# Reading a nanobody interface on a HIT-like protein, swap by swap

The target is a HIT-like protein from Actinomycetes.

Target sequence: MSDAGAAETLFERIIAGEIPAEVVYQDDATFAFRDINPQARVHVLVVPRKRYRNVGELAEADPELLSRVLVTARKVAEIEEISESGYRVVFNTDADAGQTVFHVHAHVLGGEQLGLFGKPQAGAR

Starting nanobody, numbered sequentially along the chain: EVQLVESGGGVVQPGRSLRLSCAASGFTFSIYWMHWVRQAPGKGLEWIGNINIRGKAYYNPSLKSLVTISRDDSTNTLYLQMNSLRAEDTAIYYCARNVIYYKNKIKTTGKSSWGKGTLVTVSS

Backbone model:
Amino acid sequence: MSDAGAAETLFERIIAGEIPAEVVYQDDATFAFRDINPQARVHVLVVPRKRYRNVGELAEADPELLSRVLVTARKVAEIEEISESGYRVVFNTDADAGQTVFHVHAHVLGGEQLGLFGKPQAGAR
Amino acid sequence: EVQLVESGGGVVQPGRSLRLSCAASGFTFSIYWMHWVRQAPGKGLEWIGNINIRGKAYYNPSLKSLVTISRDDSTNTLYLQMNSLRAEDTAIYYCARNVIYYKNKIKTTGKSSWGKGTLVTVSS
Repeated sequence: MSDAGAAETLFERIIAGEIPAEVVYQDDATFAFRDINPQARVHVLVVPRKRYRNVGELAEADPELLSRVLVTARKVAEIEEISESGYRVVFNTDADAGQTVFHVHAHVLGGEQLGLFGKPQAGAR
Repeated sequence: EVQLVESGGGVVQPGRSLRLSCAASGFTFSIYWMHWVRQAPGKGLEWIGNINIRGKAYYNPSLKSLVTISRDDSTNTLYLQMNSLRAEDTAIYYCARNVIYYKNKIKTTGKSSWGKGTLVTVSS
């Protein structure tokens, strides 16, 4: 819950190995791991190693890194074999979108028919 | 070019110990979680464990008491210590940069993520 600049985010702690996670993919800029409370048959989080609060800030500050996050999301879809069936890439920003970890991350969702937009979903982040 | 080179395999008697090494090059080893995987003759791939960037290792529960994974970031080397070896530990042992452990099965993520392996034969 803290947004202090010196404190590590939950995702920084996961990347560092302080908190257990099931790693799906990693490269020099990004890290992808399974959501512990999946909202679809495939639910993987893609996180840039460098912390930005949300996707808007990332896009302004480092658009190349944002591109790397999206490329990793596509690789995750290939790894999870949902490229042909389809997948959704979602960034949540702030409270009404359900963001609770202020380290930007993309949700990769798929492996089943996904629900409609615009209604609250369980486990929003 | 990413390279992972395993070594230290060979023929050992049951009950003995063996330490495998994996020399890494072509990437920033110190920021990657690293994995050990094995494949026994006629069997699928079996995840042994991984080690994160702080040196904390996580293991396949069936192997937890028999193996220890460590890393040396100053030499870009990953290690697997195996104790009390049994005939069923005969396998090709691989180190890997990216491994998907899903529903107790391993899915590979690319050609360059793994070494070529080192054979361990446990035989009396």

Nothing here is measured; every structure and every effect on binding is a computed prediction.

## 1. Arg54Lys

Problem: What happens to binding if we go with Arg54Lys?

Solution: Nothing really; predicted binding is roughly unchanged. In the binder's CDR2 loop, Arg54 forms salt bridges with the target's Glu8 and Glu18. Lysine loses the Glu8 bridge but keeps the one to Glu18 and still rests against Ala16, which seems to be enough. The starting design remains the parent sequence, on which the next mutant is built.

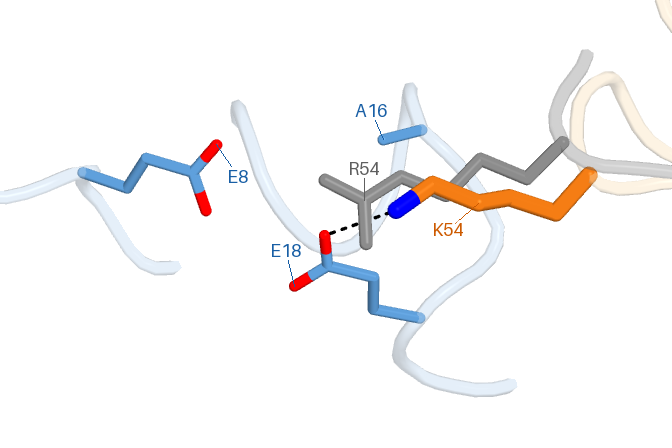
Arg54Lys near Glu8, Ala16 and Glu18, with the old side chain in gray, the new one in orange and target residues in blue. In every panel, a dashed line is a polar contact in that particular model; some don't hold up in repeat predictions, and the text doesn't count them.

## 2. Ile100Val

Problem: Should I prioritize Ile100Val when choosing which binders to make?

Solution: Yes; predicted binding rises. Valine is one carbon smaller, yet this CDR3 residue still meets the target's hydrophobic Val24 and Ile79. Elsewhere, binder Trp33 picks up target Ala21, while binder Ile31 leaves target Asp28. These small shifts don't clearly explain the gain. The mutant becomes the parent sequence.

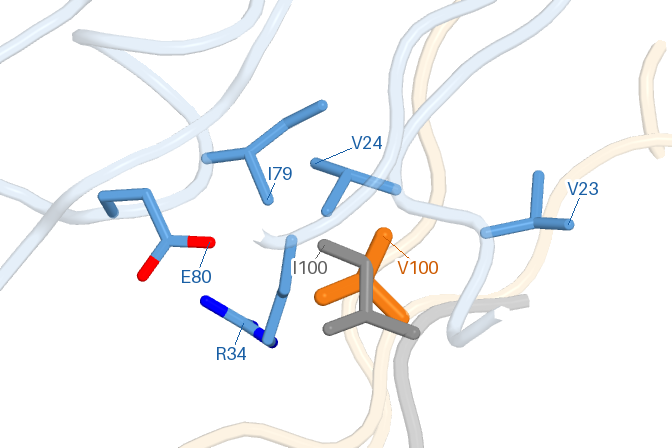
Ile100Val with target Val23, Val24, Arg34, Ile79 and Glu80.

## 3. Asn98Thr and Thr109Trp

Problem: Rate Asn98Thr with Thr109Trp: helps, hurts, or neutral?

Solution: Hurts, by prediction, so neither CDR3 swap is kept. Asn98 lies against the target's Tyr25 and hydrogen-bonds to the backbone of Gln26, whereas the shorter threonine only grazes that strand. Trp109 keeps the contact with target Ile79 and adds Tyr25. The lost hydrogen bond may outweigh the new packing, though either swap could be responsible.

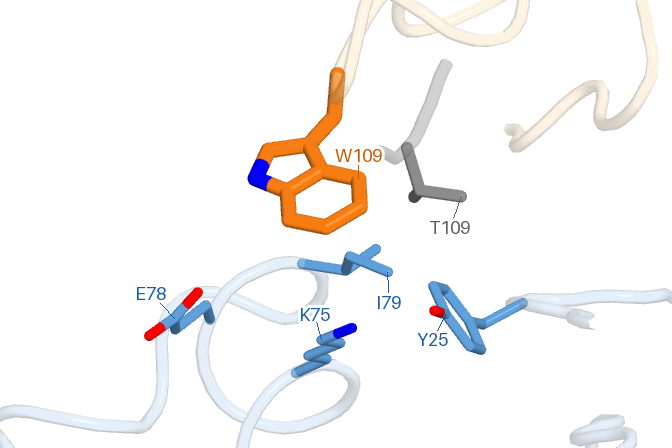
Thr109Trp near target Tyr25 and Ile79, with the old binder laid onto the new pose.

## 4. Asn98Phe and Thr109Met

Problem: What happens to binding with Asn98Phe and Thr109Met?

Solution: It is predicted to get far weaker. The mutant has no reliable modelled position on the target, so its contacts are unknown. Phenylalanine cannot reproduce Asn98's side-chain hydrogen bond to target Gln26, and methionine puts a longer chain where Thr109 meets target Ile79. Crowding is one possible cause. The parent sequence stays.

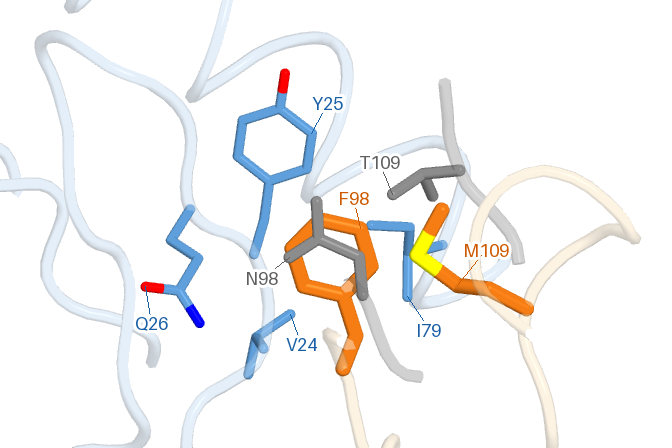
Asn98Phe and Thr109Met with target Val24, Tyr25, Gln26 and Ile79.

## 5. Ile31Glu and Thr109Lys

Problem: Should I prioritize a mutant with Ile31Glu and Thr109Lys?

Solution: No, deprioritize it; predicted binding falls sharply. In the parent sequence, Ile31 in CDR1 leans on target Arg49, and Thr109 on target Ile79. Glutamate might seem a natural partner for Arg49, but the target's Asp28 is nearby too, and lysine's charge may sit poorly beside Ile79. Both ideas are guesses, because no trustworthy complex emerges.

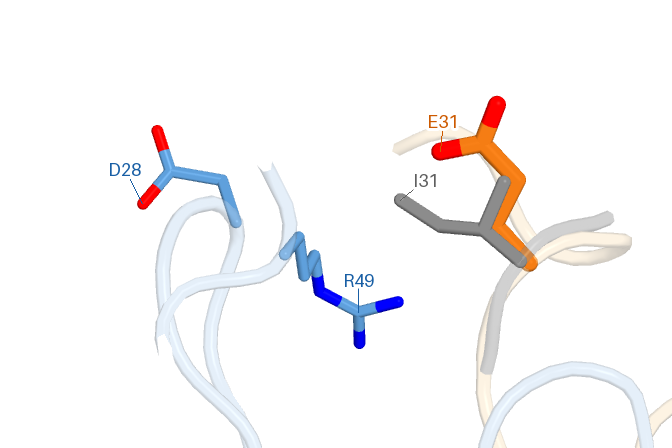
Ile31Glu with target Asp28 and Arg49.

## 6. Tyr32Pro and Ile53Trp

Problem: Rate Tyr32Pro with Ile53Trp: helps, hurts, or neutral?

Solution: Hurts badly in the prediction, and both are dropped. Tyr32 in CDR1 lies along the target's Gln26 and Asp27 and hydrogen-bonds to Asp28 through that residue's backbone and side chain. Proline lacks tyrosine's hydroxyl and constrains the loop, while tryptophan adds bulk where Ile53 in CDR2 touches target Ala16. The mutant's placement is too uncertain to say which matters.

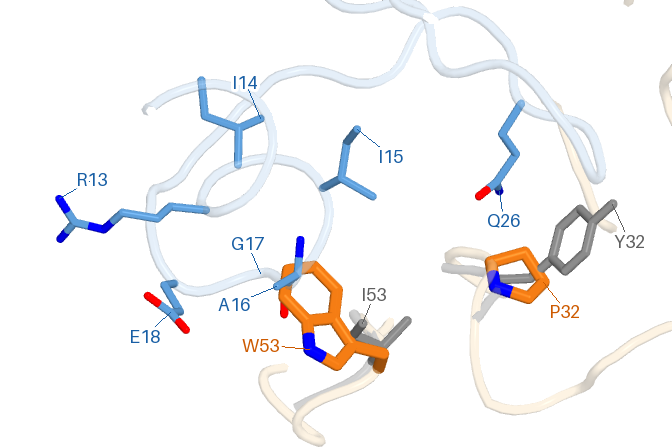
Ile53Trp and Tyr32Pro laid onto the earlier design's pose, near target Ile15, Ala16 and Gln26.

## 7. Tyr32Arg and Lys107Phe

Problem: What happens if we go with Tyr32Arg and Lys107Phe?

Solution: Computed binding gets much weaker, so the parent sequence stands. Arginine could in principle pair with the target's Asp27 or Asp28, but it gives up tyrosine's aromatic ring. In CDR3, phenylalanine removes the charge behind Lys107's salt bridge to target Glu81. Either loss could matter, and there is no dependable structure to inspect.

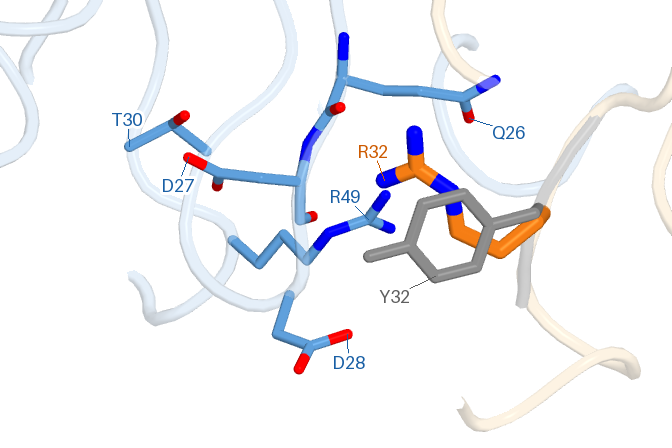
Tyr32Arg laid onto the earlier design's pose, near target Gln26, Asp27 and Asp28.

## 8. Ile31Glu and Tyr32Gln

Problem: Do Ile31Glu and Tyr32Gln together deserve priority?

Solution: No, set them aside; expected binding falls steeply. These CDR1 neighbors normally cover the target's Arg49 and its stretch from Gln26 to Asp28. Glutamine can hydrogen-bond but has no flat ring, and glutamate brings negative charge toward an already acidic stretch. That may be why the mutant finds no convincing fit.

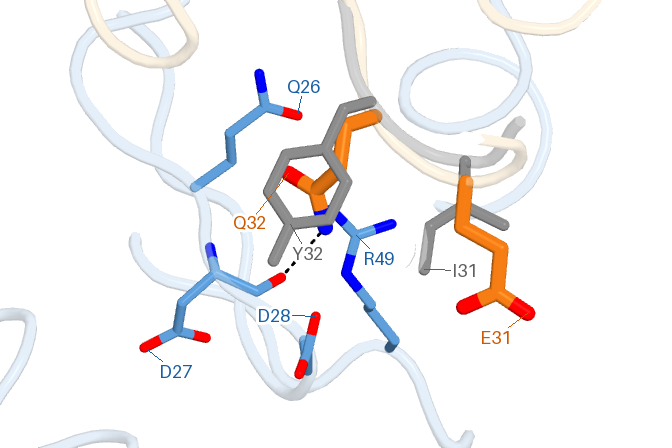
Tyr32Gln and Ile31Glu with target Gln26, Asp27, Asp28 and Arg49.

## 9. Tyr32Lys

Problem: Rate Tyr32Lys on its own: helps, hurts, or neutral?

Solution: Hurts, by a wide predicted margin, and it is not kept. Changing this position alone is enough to leave the complex unresolved. Lysine's charge complements the target's Asp27 and Asp28, but apparently cannot replace the packing and hydrogen bonding that tyrosine supplies there.

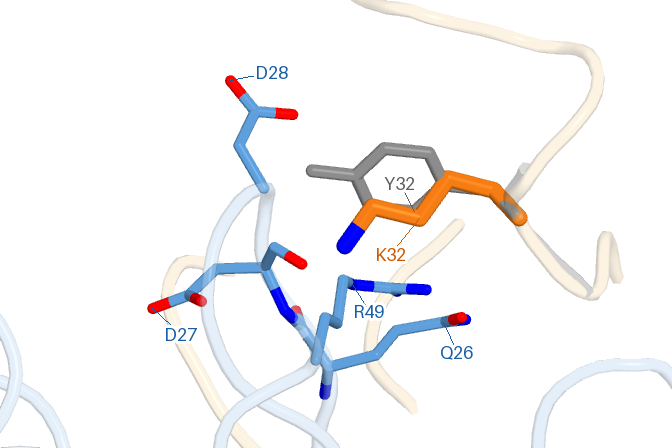
Tyr32Lys laid onto the earlier design's pose, near target Gln26, Asp27 and Asp28.

## 10. Tyr32Val

Problem: What does Tyr32Val do to binding?

Solution: Predicted binding gets far weaker, again without a credible bound arrangement. Valine is hydrophobic, but short and without a hydroxyl to offer target Asp28. Taken with lysine, this suggests that the site depends on tyrosine's combination of reach, flat surface and polar tip. Tyr32 stays.

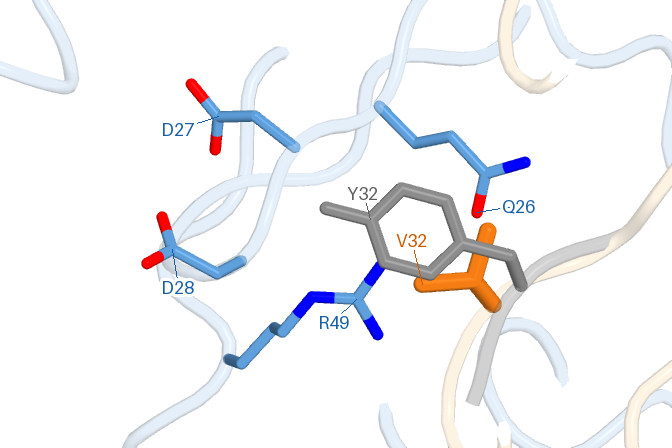
Tyr32Val with target Gln26, Asp27, Asp28 and Arg49.

## 11. Tyr32Asn and Val100Tyr

Problem: Should I prioritize Tyr32Asn with Val100Tyr?

Solution: No, pass over it; modelled binding falls a long way. Asparagine removes the ring that lies along target Gln26 and Asp27, while tyrosine may be too large for valine's place by target Val24 and Ile79. The new contacts cannot be read reliably. Since replacing Tyr32 alone can be so costly, this says little about position 100.

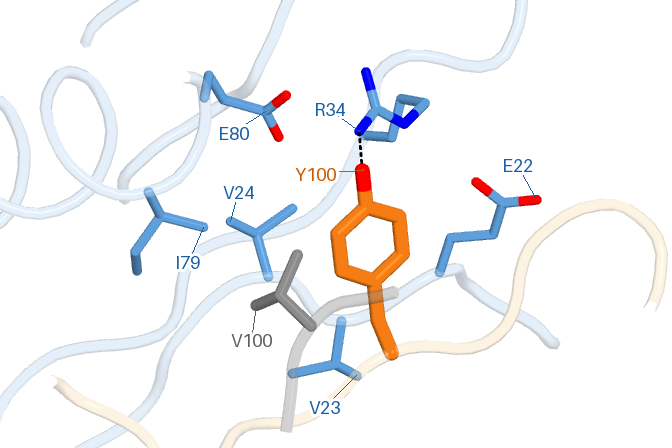
Val100Tyr with target Val23, Val24, Arg34 and Ile79.

## 12. Tyr101Leu

Problem: Rate Tyr101Leu: helps, hurts, or neutral?

Solution: Neutral, as predicted binding hardly moves. Tyrosine and leucine both merely brush target Arg34, so this CDR3 side chain probably contributes little. Other contacts shuffle: binder Lys111 reaches target Tyr25 and Lys75, for example, while the backbone of binder Arg97 loses its hydrogen bond to target Gln26. The parent sequence keeps Tyr101.

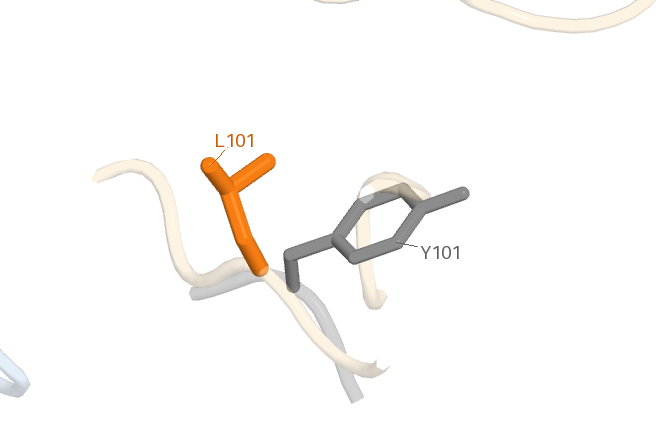
Tyr101Leu, with no target residue close enough to be drawn.

## 13. Asn98Ser and Tyr102Phe

Problem: What happens to binding if we combine Asn98Ser and Tyr102Phe?

Solution: It is expected to get much weaker, and neither swap carries forward. Serine loses Asn98's packing against target Tyr25 and its hydrogen bond to the Gln26 backbone. Further along CDR3, Phe102 settles against target Arg34, whereas tyrosine only skimmed Arg41 and Glu80. Every mutant replacing Asn98 fares worse, which points to that residue, though each also carries another swap.

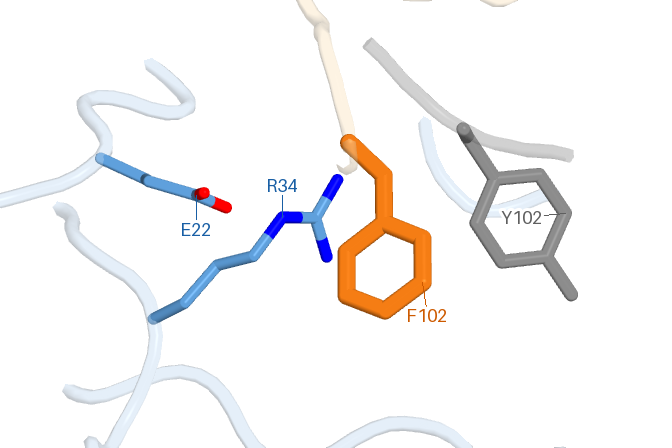
Tyr102Phe near target Glu22 and Arg34, with the old binder laid onto the new pose.

## 14. Trp33Met

Problem: Should Trp33Met be a priority to make?

Solution: No; predicted binding falls, so Trp33 stays. This CDR1 tryptophan sits against the target's Ala21, Val23 and Phe31 and hydrogen-bonds to the backbone of Ile15. Methionine touches target Gly17 and Phe31 but has no ring NH to donate. Binder Asn52 and Asn98 also lose their hydrogen bonds to the target backbone. Despite new polar contacts from binder Tyr32, Ile53 and Arg54, the broad ring seems to seat the loops better.

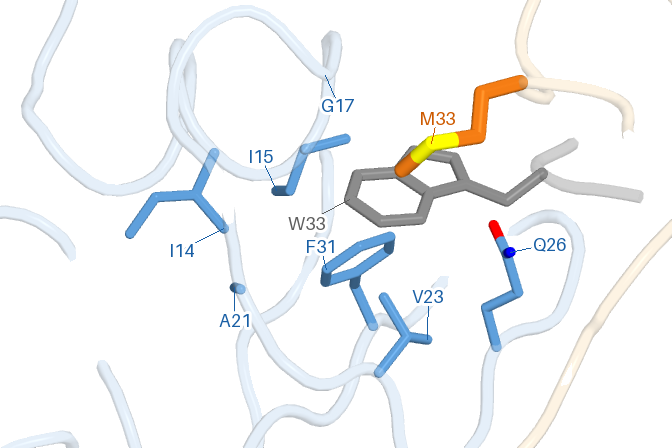
Trp33Met with target Ile15, Gly17, Ala21, Val23 and Phe31.

## 15. Tyr102Arg and Lys111Tyr

Problem: Rate Tyr102Arg with Lys111Tyr: helps, hurts, or neutral?

Solution: Helps, by prediction, and both CDR3 swaps join the parent sequence. Lys111 has no lasting partner, but tyrosine nestles against the target's Tyr25 and the helix residues Lys75, Glu78 and Ile79, hydrogen-bonding to Glu78. Arg102 replaces a barely engaged tyrosine and lies against target Arg34, despite their like charges. Tyr111 looks the likelier contributor, but this mutant cannot separate the two.

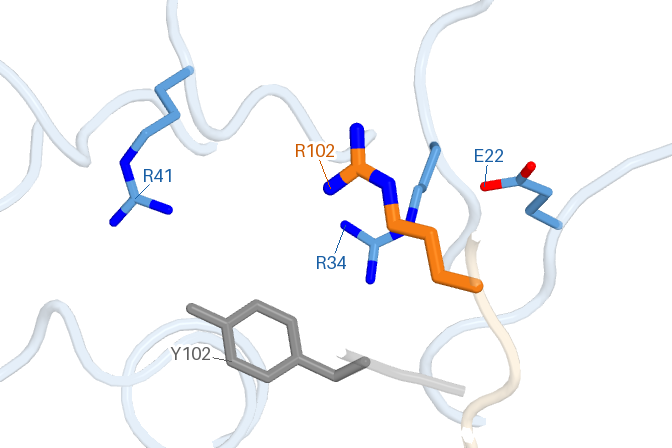
Tyr102Arg near target Glu22, Arg34 and Arg41, with the old binder laid onto the new pose.

## 16. Asn52Val

Problem: What happens to binding if we go with Asn52Val?

Solution: It improves in the prediction, giving a new parent sequence. Asn52 in CDR2 hydrogen-bonds to the backbone of target Gly17. Valine keeps only the packing, but binder Tyr58 now bonds to that backbone instead, and binder Ile31 regains target Asp28. A hydrogen bond may be expendable when the surrounding fit adjusts.

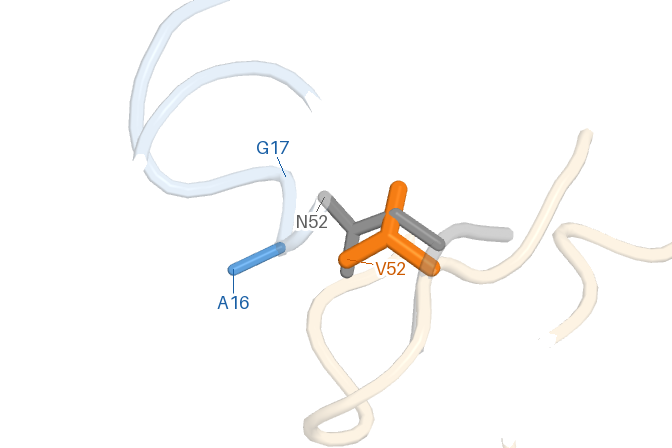
Asn52Val with target Ala16 and Gly17.

## 17. Tyr58Asn and Val100Ile

Problem: Should I prioritize Tyr58Asn with Val100Ile?

Solution: Yes; computed binding rises, and both swaps carry forward. Asn58 in CDR2 gives up tyrosine's hydrogen bond to target Gly17 and finds no steady partner. Ile100 touches target Val24 just as valine does, and binder Val52 gains target Ala16. The contacts leave the improvement largely unexplained. Position 100 is back to isoleucine, so either its preference depends on context or Tyr58Asn outweighs the cost.

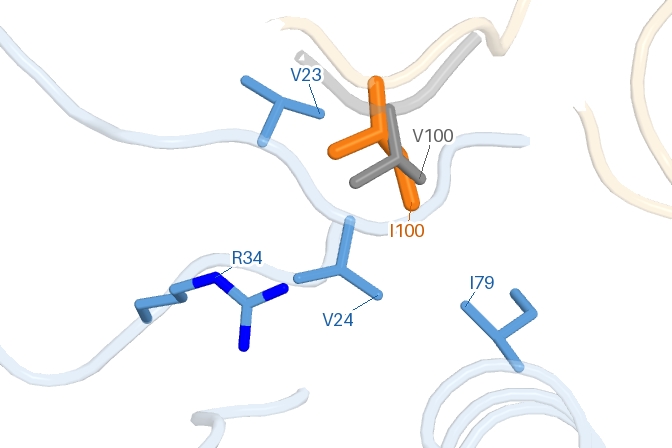
Val100Ile with target Val23, Val24, Arg34 and Ile79.

## 18. Tyr111Lys

Problem: Rate Tyr111Lys: helps, hurts, or neutral?

Solution: Hurts, with a large predicted loss, so Tyr111 stays. Lysine abandons the packing against target Tyr25 and the neighboring helix, along with the hydrogen bond to Glu78. Binder Ile100 also shifts from target Val24 to Ile79. Because Arg102 remains in place, this mutant isolates Tyr111 as a major contributor in this parent sequence.

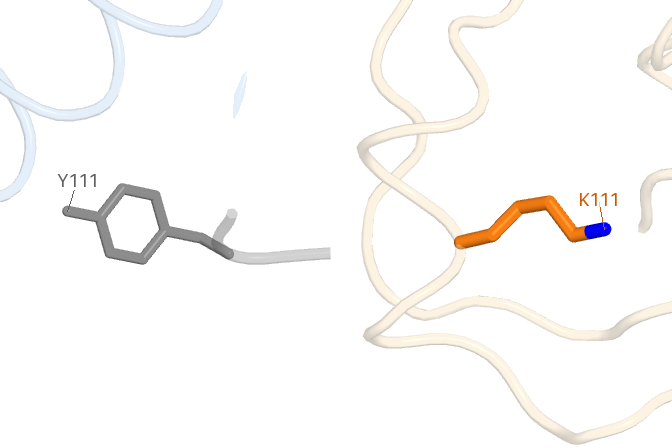
Tyr111Lys, with the old binder laid onto the new pose and no target residue close enough to be drawn.

## What this target wants from a binder

The best design is mutant 17: EVQLVESGGGVVQPGRSLRLSCAASGFTFSIYWMHWVRQAPGKGLEWIGNIVIRGKANYNPSLKSLVTISRDDSTNTLYLQMNSLRAEDTAIYYCARNVIYRKNKIKTTGYSSWGKGTLVTVSS

It differs from the start by Asn52Val, Tyr58Asn, Tyr102Arg and Lys111Tyr. Its predicted binding is far better, and its interface is modelled with confidence.

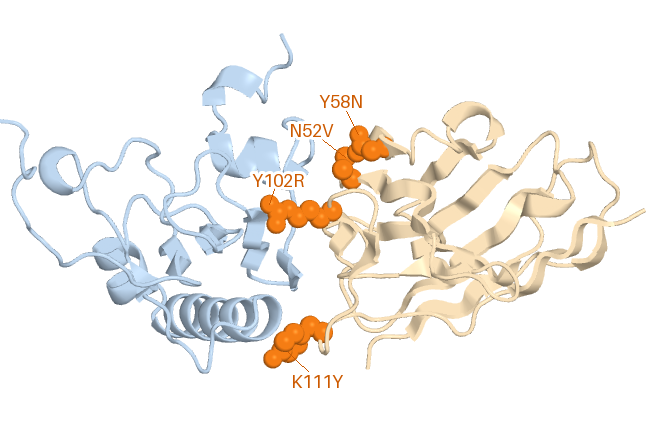
The whole final complex, with the target in pale blue, the binder in pale orange and side chains that differ from the start as orange spheres.

Above all, the predictions favor aromatic side chains that both pack and hydrogen-bond. The binder's Tyr32 serves the target's Gln26 to Asp28 stretch, Trp33 covers the hydrophobic patch around target Ile15, Val23 and Phe31, and Tyr111 spans target Tyr25 and the helix bearing Glu78. Single swaps support each of these. Asn98, which reaches the target's Gln26 backbone, also looks worth keeping, though that evidence comes from paired swaps.

Around this core, the predictions favor compact hydrophobic residues on the binder: valine at 52, and valine or isoleucine at 100. Position 54 accepts arginine or lysine opposite target Glu18, and 101 accepts tyrosine or leucine. Arg102 forms a salt bridge with target Glu22 in the final model, but neither it nor Asn58 is tested alone.

Avoid trading the key rings for smaller or flexible side chains, even when a charge looks complementary. The predictions also give no support to glutamate at 31, phenylalanine at 107 or larger residues at 53 and 109, although accompanying swaps may account for those losses.